# Substitutions in a nanobody directed at an ABM domain protein

The starting design was a nanobody of 118 residues, modelled with one flank against an ABM domain-containing protein from Alphaproteobacteria.

Target sequence: MSQTMTSPVFRIDSFAVPAAAMADFQAQVSQTLAVLRTQPGFVRDQAFERISGPGRFNIVTMVEWQDEASQAPAIAAVQALHRQLGINSTTHSQLGIEDSKANYVPLTLNPAA

Starting nanobody sequence: QVQLVETGGGLVQPGGSLKLSCAASGSVSNIEAMGWYRQAPGKQRELVATMFNSGLIISEDSVKGRFTISRDNAKNTVYLQMNSLKPEDTAVYYCNALLYGRGWRNYWGQGTQVTVSS

Co-folded model of the target and the binder:
Amino acid sequence: MSQTMTSPVFRIDSFAVPAAAMADFQAQVSQTLAVLRTQPGFVRDQAFERISGPGRFNIVTMVEWQDEASQAPAIAAVQALHRQLGINSTTHSQLGIEDSKANYVPLTLNPAA
Amino acid sequence: QVQLVETGGGLVQPGGSLKLSCAASGSVSNIEAMGWYRQAPGKQRELVATMFNSGLIISEDSVKGRFTISRDNAKNTVYLQMNSLKPEDTAVYYCNALLYGRGWRNYWGQGTQVTVSS
Repeated sequence: MSQTMTSPVFRIDSFAVPAAAMADFQAQVSQTLAVLRTQPGFVRDQAFERISGPGRFNIVTMVEWQDEASQAPAIAAVQALHRQLGINSTTHSQLGIEDSKANYVPLTLNPAA
Repeated sequence: QVQLVETGGGLVQPGGSLKLSCAASGSVSNIEAMGWYRQAPGKQRELVATMFNSGLIISEDSVKGRFTISRDNAKNTVYLQMNSLKPEDTAVYYCNALLYGRGWRNYWGQGTQVTVSS
């Protein structure tokens, strides 16, 4: 497409991580982020820990991608990491970790009138 | 700034071998990982193999057992030994270096063509 507009995409994951699983979770997420940082289209990442507020999610991660198409190769690279580490689709649930994962695009909000 | 210089691409018959080399120069003290990616026509650039400073190696399933990544940290050089090459391996191969300084930054070589054809 001669007018391909790149629109940044934000992958935002929220996790409810039990205290007993926190060290393992952080090690796994650190390795996943390290792989993502090498991927074409990676822009930046940040992780947050809850310090107050009622909700069950205590960890949030954000990864910014140049566009949505950049995610497929990145997913494949993370799958390669997980297989090498012996991590499968049930590893988090076996540690008692719940998650909520979604992709977002910037939302333009009008100034207050 | 980091510059990456790739060598070793070419034309080879199925079952043959090639060794790619990529030397990094410039501000190399912040390199956290070096690796190889490839891009076939009409496809996205995808991971082949990456080696992190920790010693972790990640590689694509289709190249495991056939491709070996190695790194000479003193020379800031990464190698890709490619054996048992298949036509499906035909692509432009790009060297990558991941640095941490004022944020995470990826540096890419210009690519070297690998063509596997009888």

Residues are numbered sequentially along each chain, not by an antibody scheme. All structures and effects on binding described here were computed from predicted interfaces, and none was measured.

The nanobody lay across two helical stretches of the target. At the first, Phe52 of its CDR2 loop covered target Ala34, Val35 and Thr38, while Leu98, Trp104 and Asn106 of CDR3 gathered around target Arg37 and Thr38. Framework Tyr37 hydrogen-bonded to target Thr38 and Gln39, and joined framework Arg45 and Trp108 against the target's Pro40, in the adjoining loop.

Along the second stretch, the nanobody's Gln44 met target Ala69 and Pro73, its Leu47 met Ala77, and its Leu56 and Ile58 met Leu81. Its Asp61 formed a salt bridge with target Arg83. Each round altered the working design, meaning the best one found up to that point.

## Round 1: p.Leu56Asn + p.Leu98Gln

Predicted affinity fell with p.Leu56Asn + p.Leu98Gln. The nanobody's Leu56 had rested on target Leu81, and its Leu98 on target Arg37 and Thr38, but the variant could not be placed reliably. Exchanging hydrocarbon for polar amides probably weakened nonpolar packing, although the loss could not be assigned to either site.

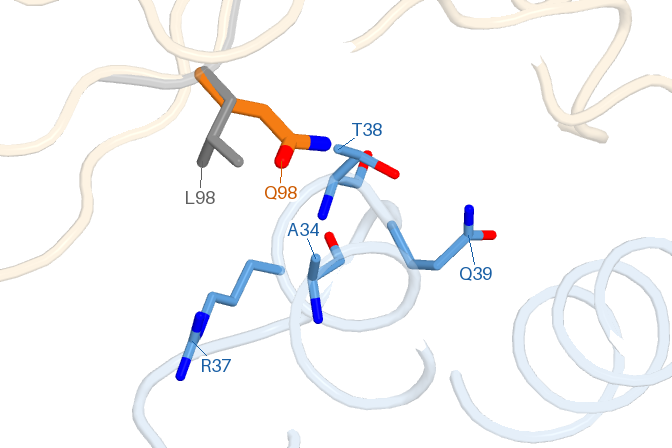
The p.Leu98Gln substitution, overlaid on the earlier pose near target Ala34, Arg37, Thr38 and Gln39, with the old side chain gray, the new one orange and target residues blue. Each close-up shows one of several predicted models, with close polar atoms joined by dashes; some don't hold up in repeat predictions, and the text doesn't count them.

## Round 2: p.Gly103Glu + p.Asn106Ser

The CDR3 pair p.Gly103Glu + p.Asn106Ser lowered predicted affinity. Gly103 had made no lasting contact, whereas Asn106 had hydrogen-bonded to the backbone of target Arg37 and lain against Thr38. No dependable pose emerged afterwards. Serine may have been too short for that bond, or the loop may have needed the flexibility of glycine.

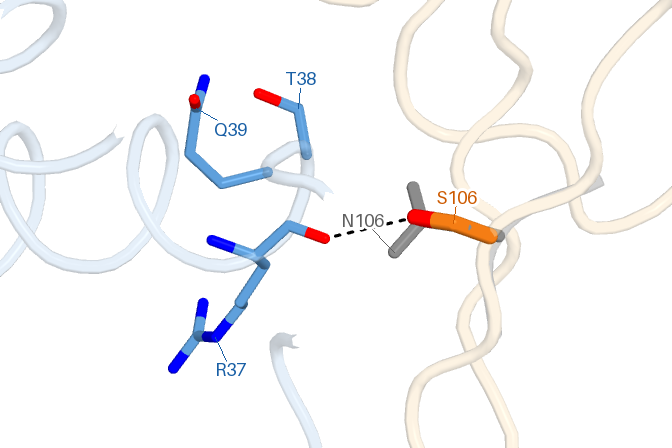
The p.Asn106Ser substitution beside target Arg37, Thr38 and Gln39.

## Round 3: p.Phe52Thr

With p.Phe52Thr alone, predicted affinity dropped. The nanobody's phenyl ring had spanned target Ala34, Val35 and Thr38, and without it the binding orientation became uncertain. Small side chains on a helix offer a shallow surface, which a broad ring can presumably cover better than a short, partly polar threonine.

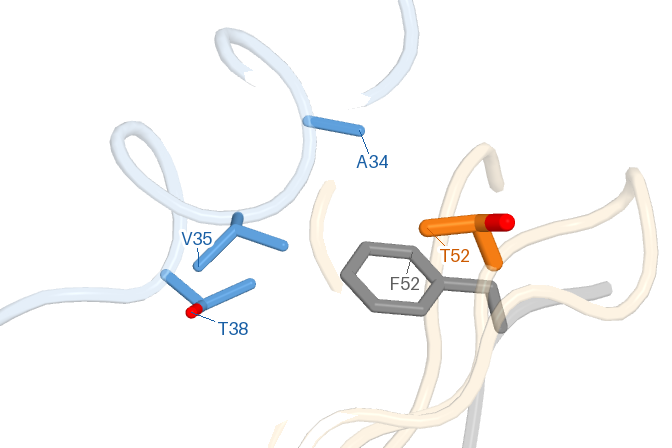
The p.Phe52Thr substitution with target Ala34, Val35 and Thr38.

## Round 4: p.Phe52Leu

Predicted affinity declined with p.Phe52Leu. Leucine kept this CDR2 position nonpolar, yet no trustworthy arrangement replaced the ring's contacts with target Ala34, Val35 and Thr38. Hydrophobicity alone therefore seemed insufficient, and the size or flatness of phenylalanine probably mattered.

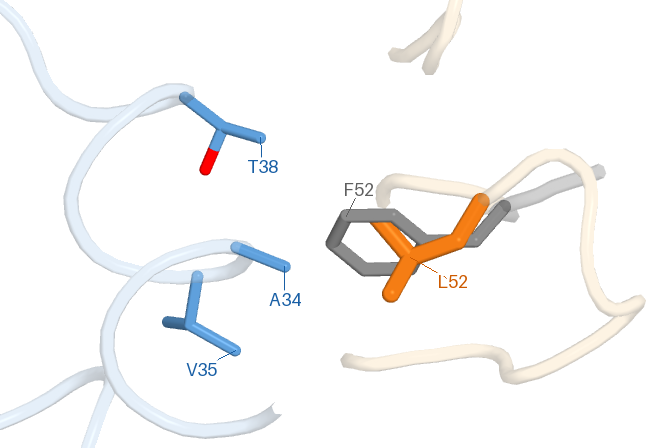
The p.Phe52Leu substitution facing target Ala34, Val35 and Thr38.

## Round 5: p.Trp104Tyr

The substitution p.Trp104Tyr left predicted affinity about level. In CDR3, tryptophan had leaned on target Arg37 and Phe42. Tyrosine lost the Phe42 contact but stayed against Arg37 and added a hydrogen bond to it. Aromatic rings pair well with arginine, and the new bond may have offset the smaller ring. The working design kept tryptophan.

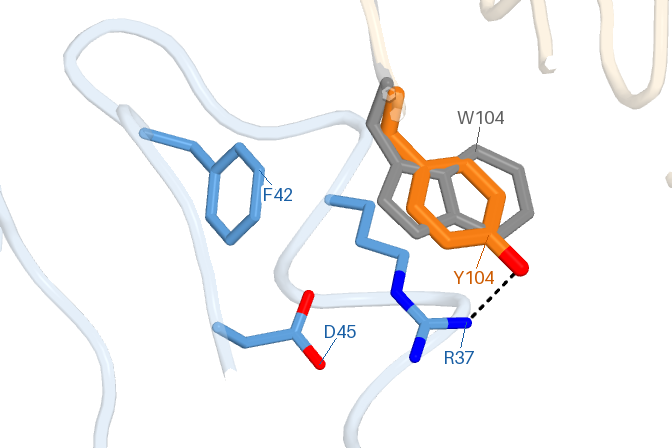
The p.Trp104Tyr substitution near target Arg37, Phe42 and Asp45.

## Round 6: p.Leu56Glu + p.Ile58Phe

Together, p.Leu56Glu + p.Ile58Phe reduced predicted affinity. Both original CDR2 residues had touched target Leu81, with Ile58 also reaching target Val35, and the variant found no convincing fit. A carboxylate beside leucine could have been costly, as could a bulky ring between the helices, but these effects were not separated.

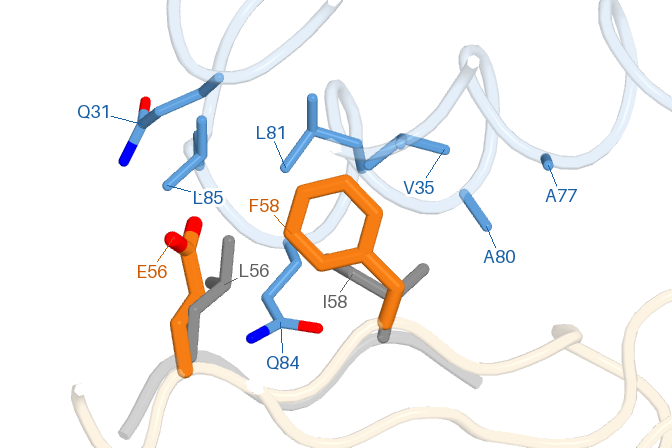
The p.Leu56Glu + p.Ile58Phe pair, overlaid on the earlier pose around target Val35, Ala77, Ala80, Leu81 and Gln84.

## Round 7: p.Ala33Tyr

A fall in predicted affinity followed p.Ala33Tyr. This CDR1 alanine had only grazed target Thr38, and with tyrosine the placement of the nanobody was doubtful. Because several nanobody side chains already surrounded Thr38, the larger residue may have crowded them.

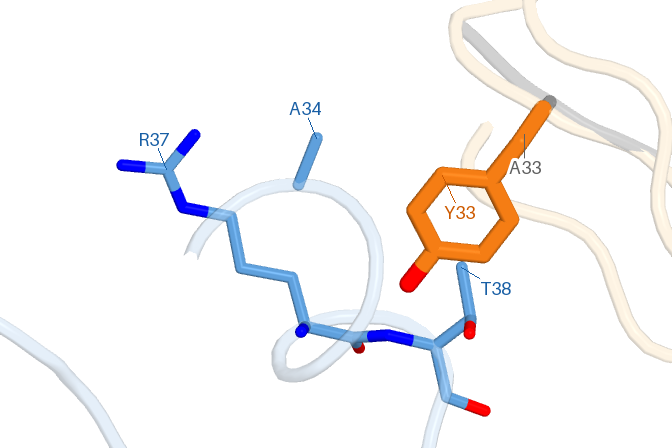
The p.Ala33Tyr substitution, overlaid on the earlier pose by target Ala34, Arg37 and Thr38.

## Round 8: p.Ile58Asp

Predicted affinity went down with p.Ile58Asp. The nanobody's isoleucine had bridged target Val35 and Leu81, whereas the aspartate variant had no well-defined pose. Neither target side chain can compensate a charge, so the likely penalty was lost packing combined with the cost of stripping water from a carboxylate.

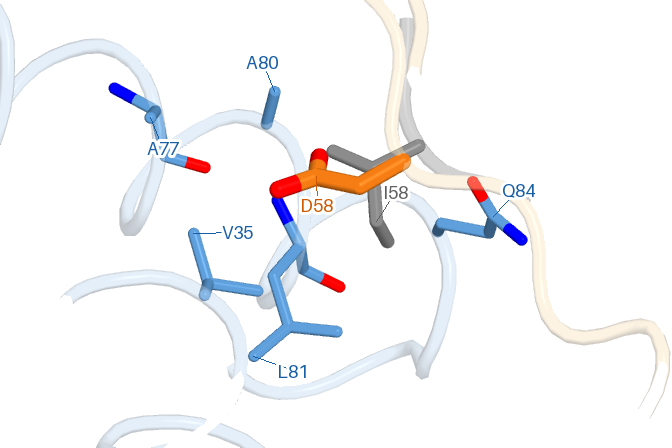
The p.Ile58Asp substitution, overlaid on the earlier pose among target Val35, Ala77, Ala80, Leu81 and Gln84.

## Round 9: p.Phe52Ile + p.Ser59Arg

For p.Phe52Ile + p.Ser59Arg, predicted affinity was lower. The nanobody again lost its ring over target Ala34, Val35 and Thr38, while Ser59, which had brushed target Ala80 and Gln84, became long and charged. The resulting complex was too uncertain to interpret. The outcome agreed with the earlier replacements of Phe52, though the arginine may have contributed.

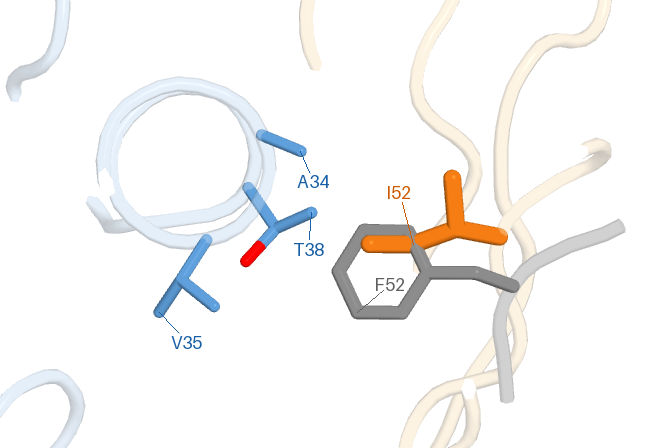
The p.Phe52Ile substitution next to target Ala34, Val35 and Thr38.

## Round 10: p.Ile57Tyr + p.Ile58Ser

Introducing p.Ile57Tyr + p.Ile58Ser decreased predicted affinity. The nanobody's Ile57 had bonded to target Gln84 through its backbone, and Ile58 had sat against target Val35 and Leu81. The variant did not settle into a credible orientation. A polar residue at position 58 was a plausible cause, but the tyrosine could not be excluded. The starting sequence was still the working design.

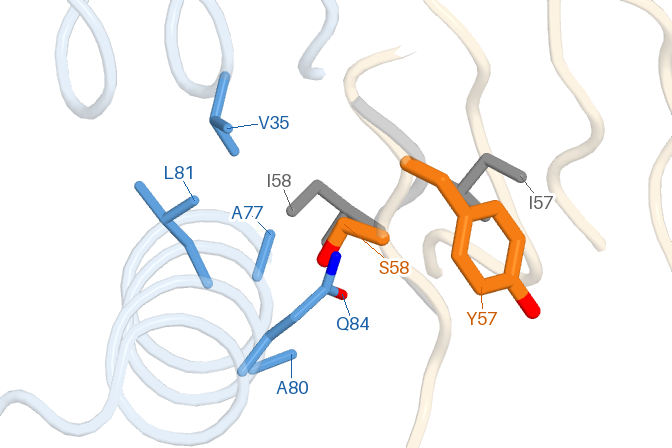
The p.Ile57Tyr + p.Ile58Ser pair, overlaid on the earlier pose near target Val35, Ala80, Leu81 and Gln84.

## Round 11: p.Asn96Ser

Predicted affinity rose with p.Asn96Ser. At the base of CDR3, asparagine had made only glancing contact with target Thr38, and serine made no persistent contact at all. However, the nanobody's Asn106 gained a hydrogen bond to the Thr38 backbone. The smaller residue may have let its neighbours settle more closely. This variant became the working design.

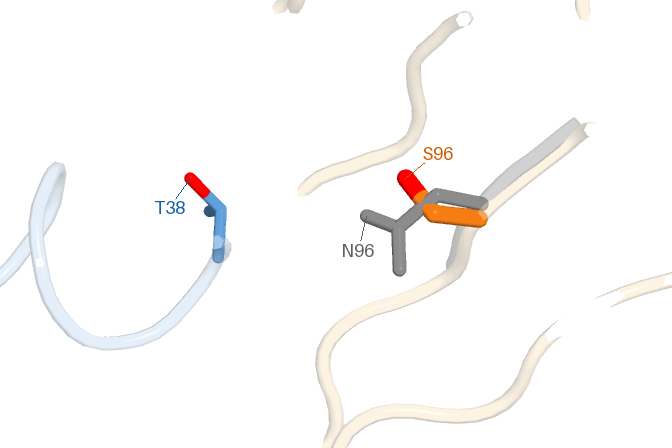
The p.Asn96Ser substitution and target Thr38.

## Round 12: p.Ile58Val

Added to that design, p.Ile58Val raised predicted affinity. The nanobody's isoleucine had contacted target Val35 and Leu81, while valine contacted Ala80 and Leu81. Shorter by one carbon but still branched and nonpolar, valine perhaps fitted more snugly against this one helix. It was carried forward with Ser96.

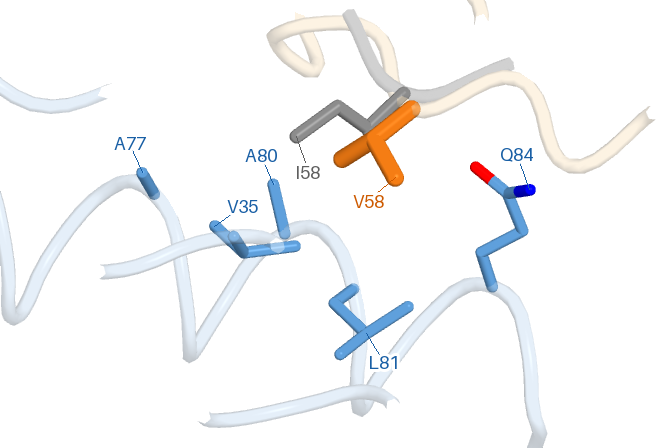
The p.Ile58Val substitution among target Val35, Ala77, Ala80, Leu81 and Gln84.

## Round 13: p.Trp104Arg + p.Asn106Tyr

Predicted affinity fell steeply with p.Trp104Arg + p.Asn106Tyr. In the working design, Trp104 had lain on target Arg37, and Asn106 had bonded to the backbones of target Arg37 and Thr38. The variant yielded no reliable complex. Placing a positive charge near Arg37 and replacing a compact amide with a large ring could each have done harm.

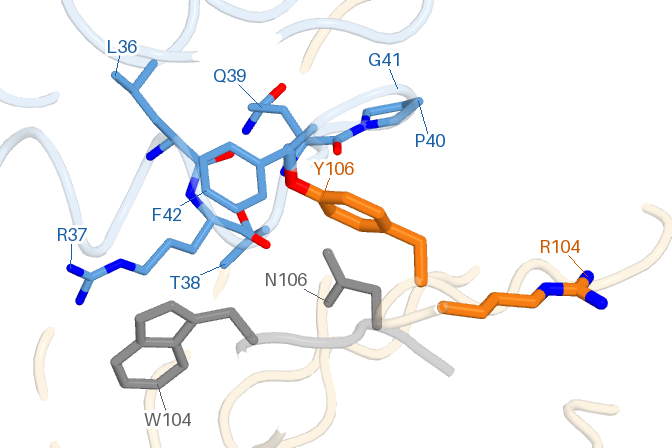
The p.Trp104Arg + p.Asn106Tyr pair along target residues Leu36 to Phe42.

## Round 14: p.Ile57Val

Little changed in predicted affinity with p.Ile57Val. The nanobody's backbone bond to target Gln84 survived, as might be expected of an interaction that does not use the side chain at position 57. Neighbouring Leu56 lost its contact with target Leu81 at no evident net cost. The substitution was not retained.

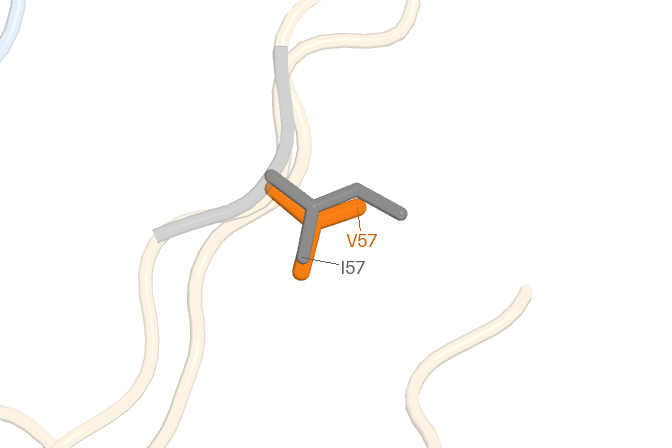
The p.Ile57Val substitution, with no target residue near enough to be drawn.

## Round 15: p.Ile57Asn + p.Ser96Gly

The combination p.Ile57Asn + p.Ser96Gly increased predicted affinity. The nanobody's Asn57 kept the backbone bond to target Gln84, and Gly96, like serine, had no stable contact. Two hydrogen bonds disappeared, from nanobody Tyr37 to target Gln39 and from nanobody Asn106 to the target's Thr38 backbone. The contacts thus did not explain the gain, and neither substitution could be credited alone. Both entered the working design.

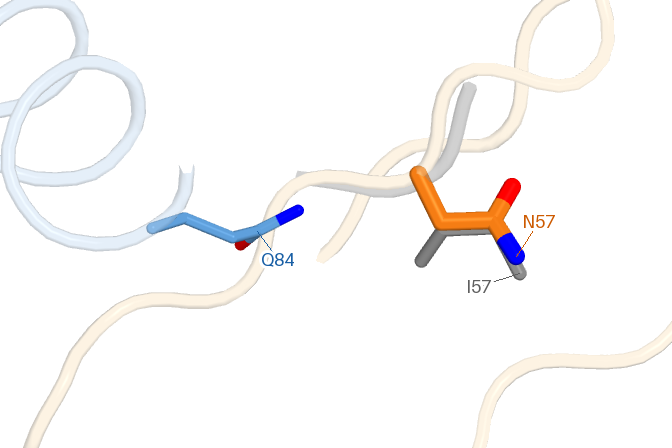
The p.Ile57Asn substitution beside target Gln84.

## Round 16: p.Trp104Gln

A large drop in predicted affinity came with p.Trp104Gln. The nanobody's tryptophan had rested against target Arg37, but glutamine held no consistent contact with the target. Since tyrosine had been tolerated here in an earlier design, the result suggested that an aromatic face against the arginine was the important feature. Tryptophan was kept.

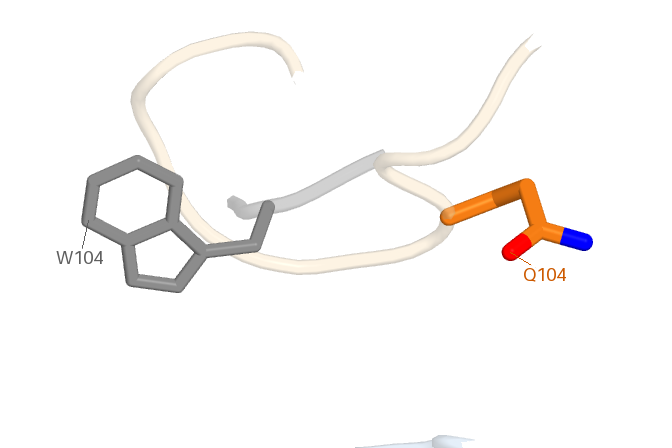
The p.Trp104Gln substitution, with the previous nanobody overlaid on the new pose and no target residue close enough to be drawn.

## The final design

The best design came from round 15 and differed from the start by p.Ile57Asn + p.Ile58Val + p.Asn96Gly.

Final nanobody sequence: QVQLVETGGGLVQPGGSLKLSCAASGSVSNIEAMGWYRQAPGKQRELVATMFNSGLNVSEDSVKGRFTISRDNAKNTVYLQMNSLKPEDTAVYYCGALLYGRGWRNYWGQGTQVTVSS

Its predicted affinity was far above that of the starting design, and its interface was modelled with confidence. Most original contacts remained. In addition, the nanobody's Glu46 lay against target Pro73, and the backbone of its Ser59 bonded to target Gln84.

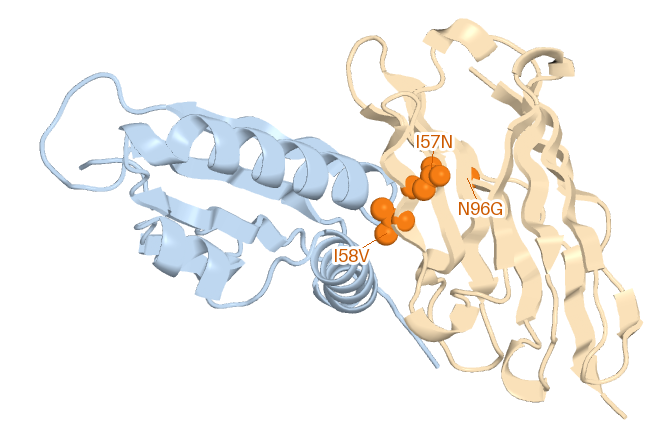
The whole final complex, with the target pale blue, the nanobody pale orange and the side chains that differ from the start as orange spheres.

## What the target asked of a binder

The predictions favored two aromatic residues on the nanobody: phenylalanine at position 52, over target Ala34, Val35 and Thr38, and tryptophan or tyrosine at 104, against target Arg37. At position 58 they favored a compact nonpolar side chain facing target Ala80 and Leu81, with valine ahead of isoleucine. Small residues suited nanobody position 96, and position 57, which bonded through its backbone, accepted isoleucine, valine or asparagine.

The nanobody's Leu56, Leu98 and Asn106 appeared worth keeping, although they were replaced only in paired substitutions. Its framework contacts, including Tyr37 at target Thr38 and Asp61 at target Arg83, persisted but were never tested.

The predictions argued against removing the ring at nanobody position 52 or 104, putting a negative charge at 58, or adding bulk at 33. Overall, they favored keeping the aromatic contacts with the first helix while reducing side-chain size at positions 58 and 96.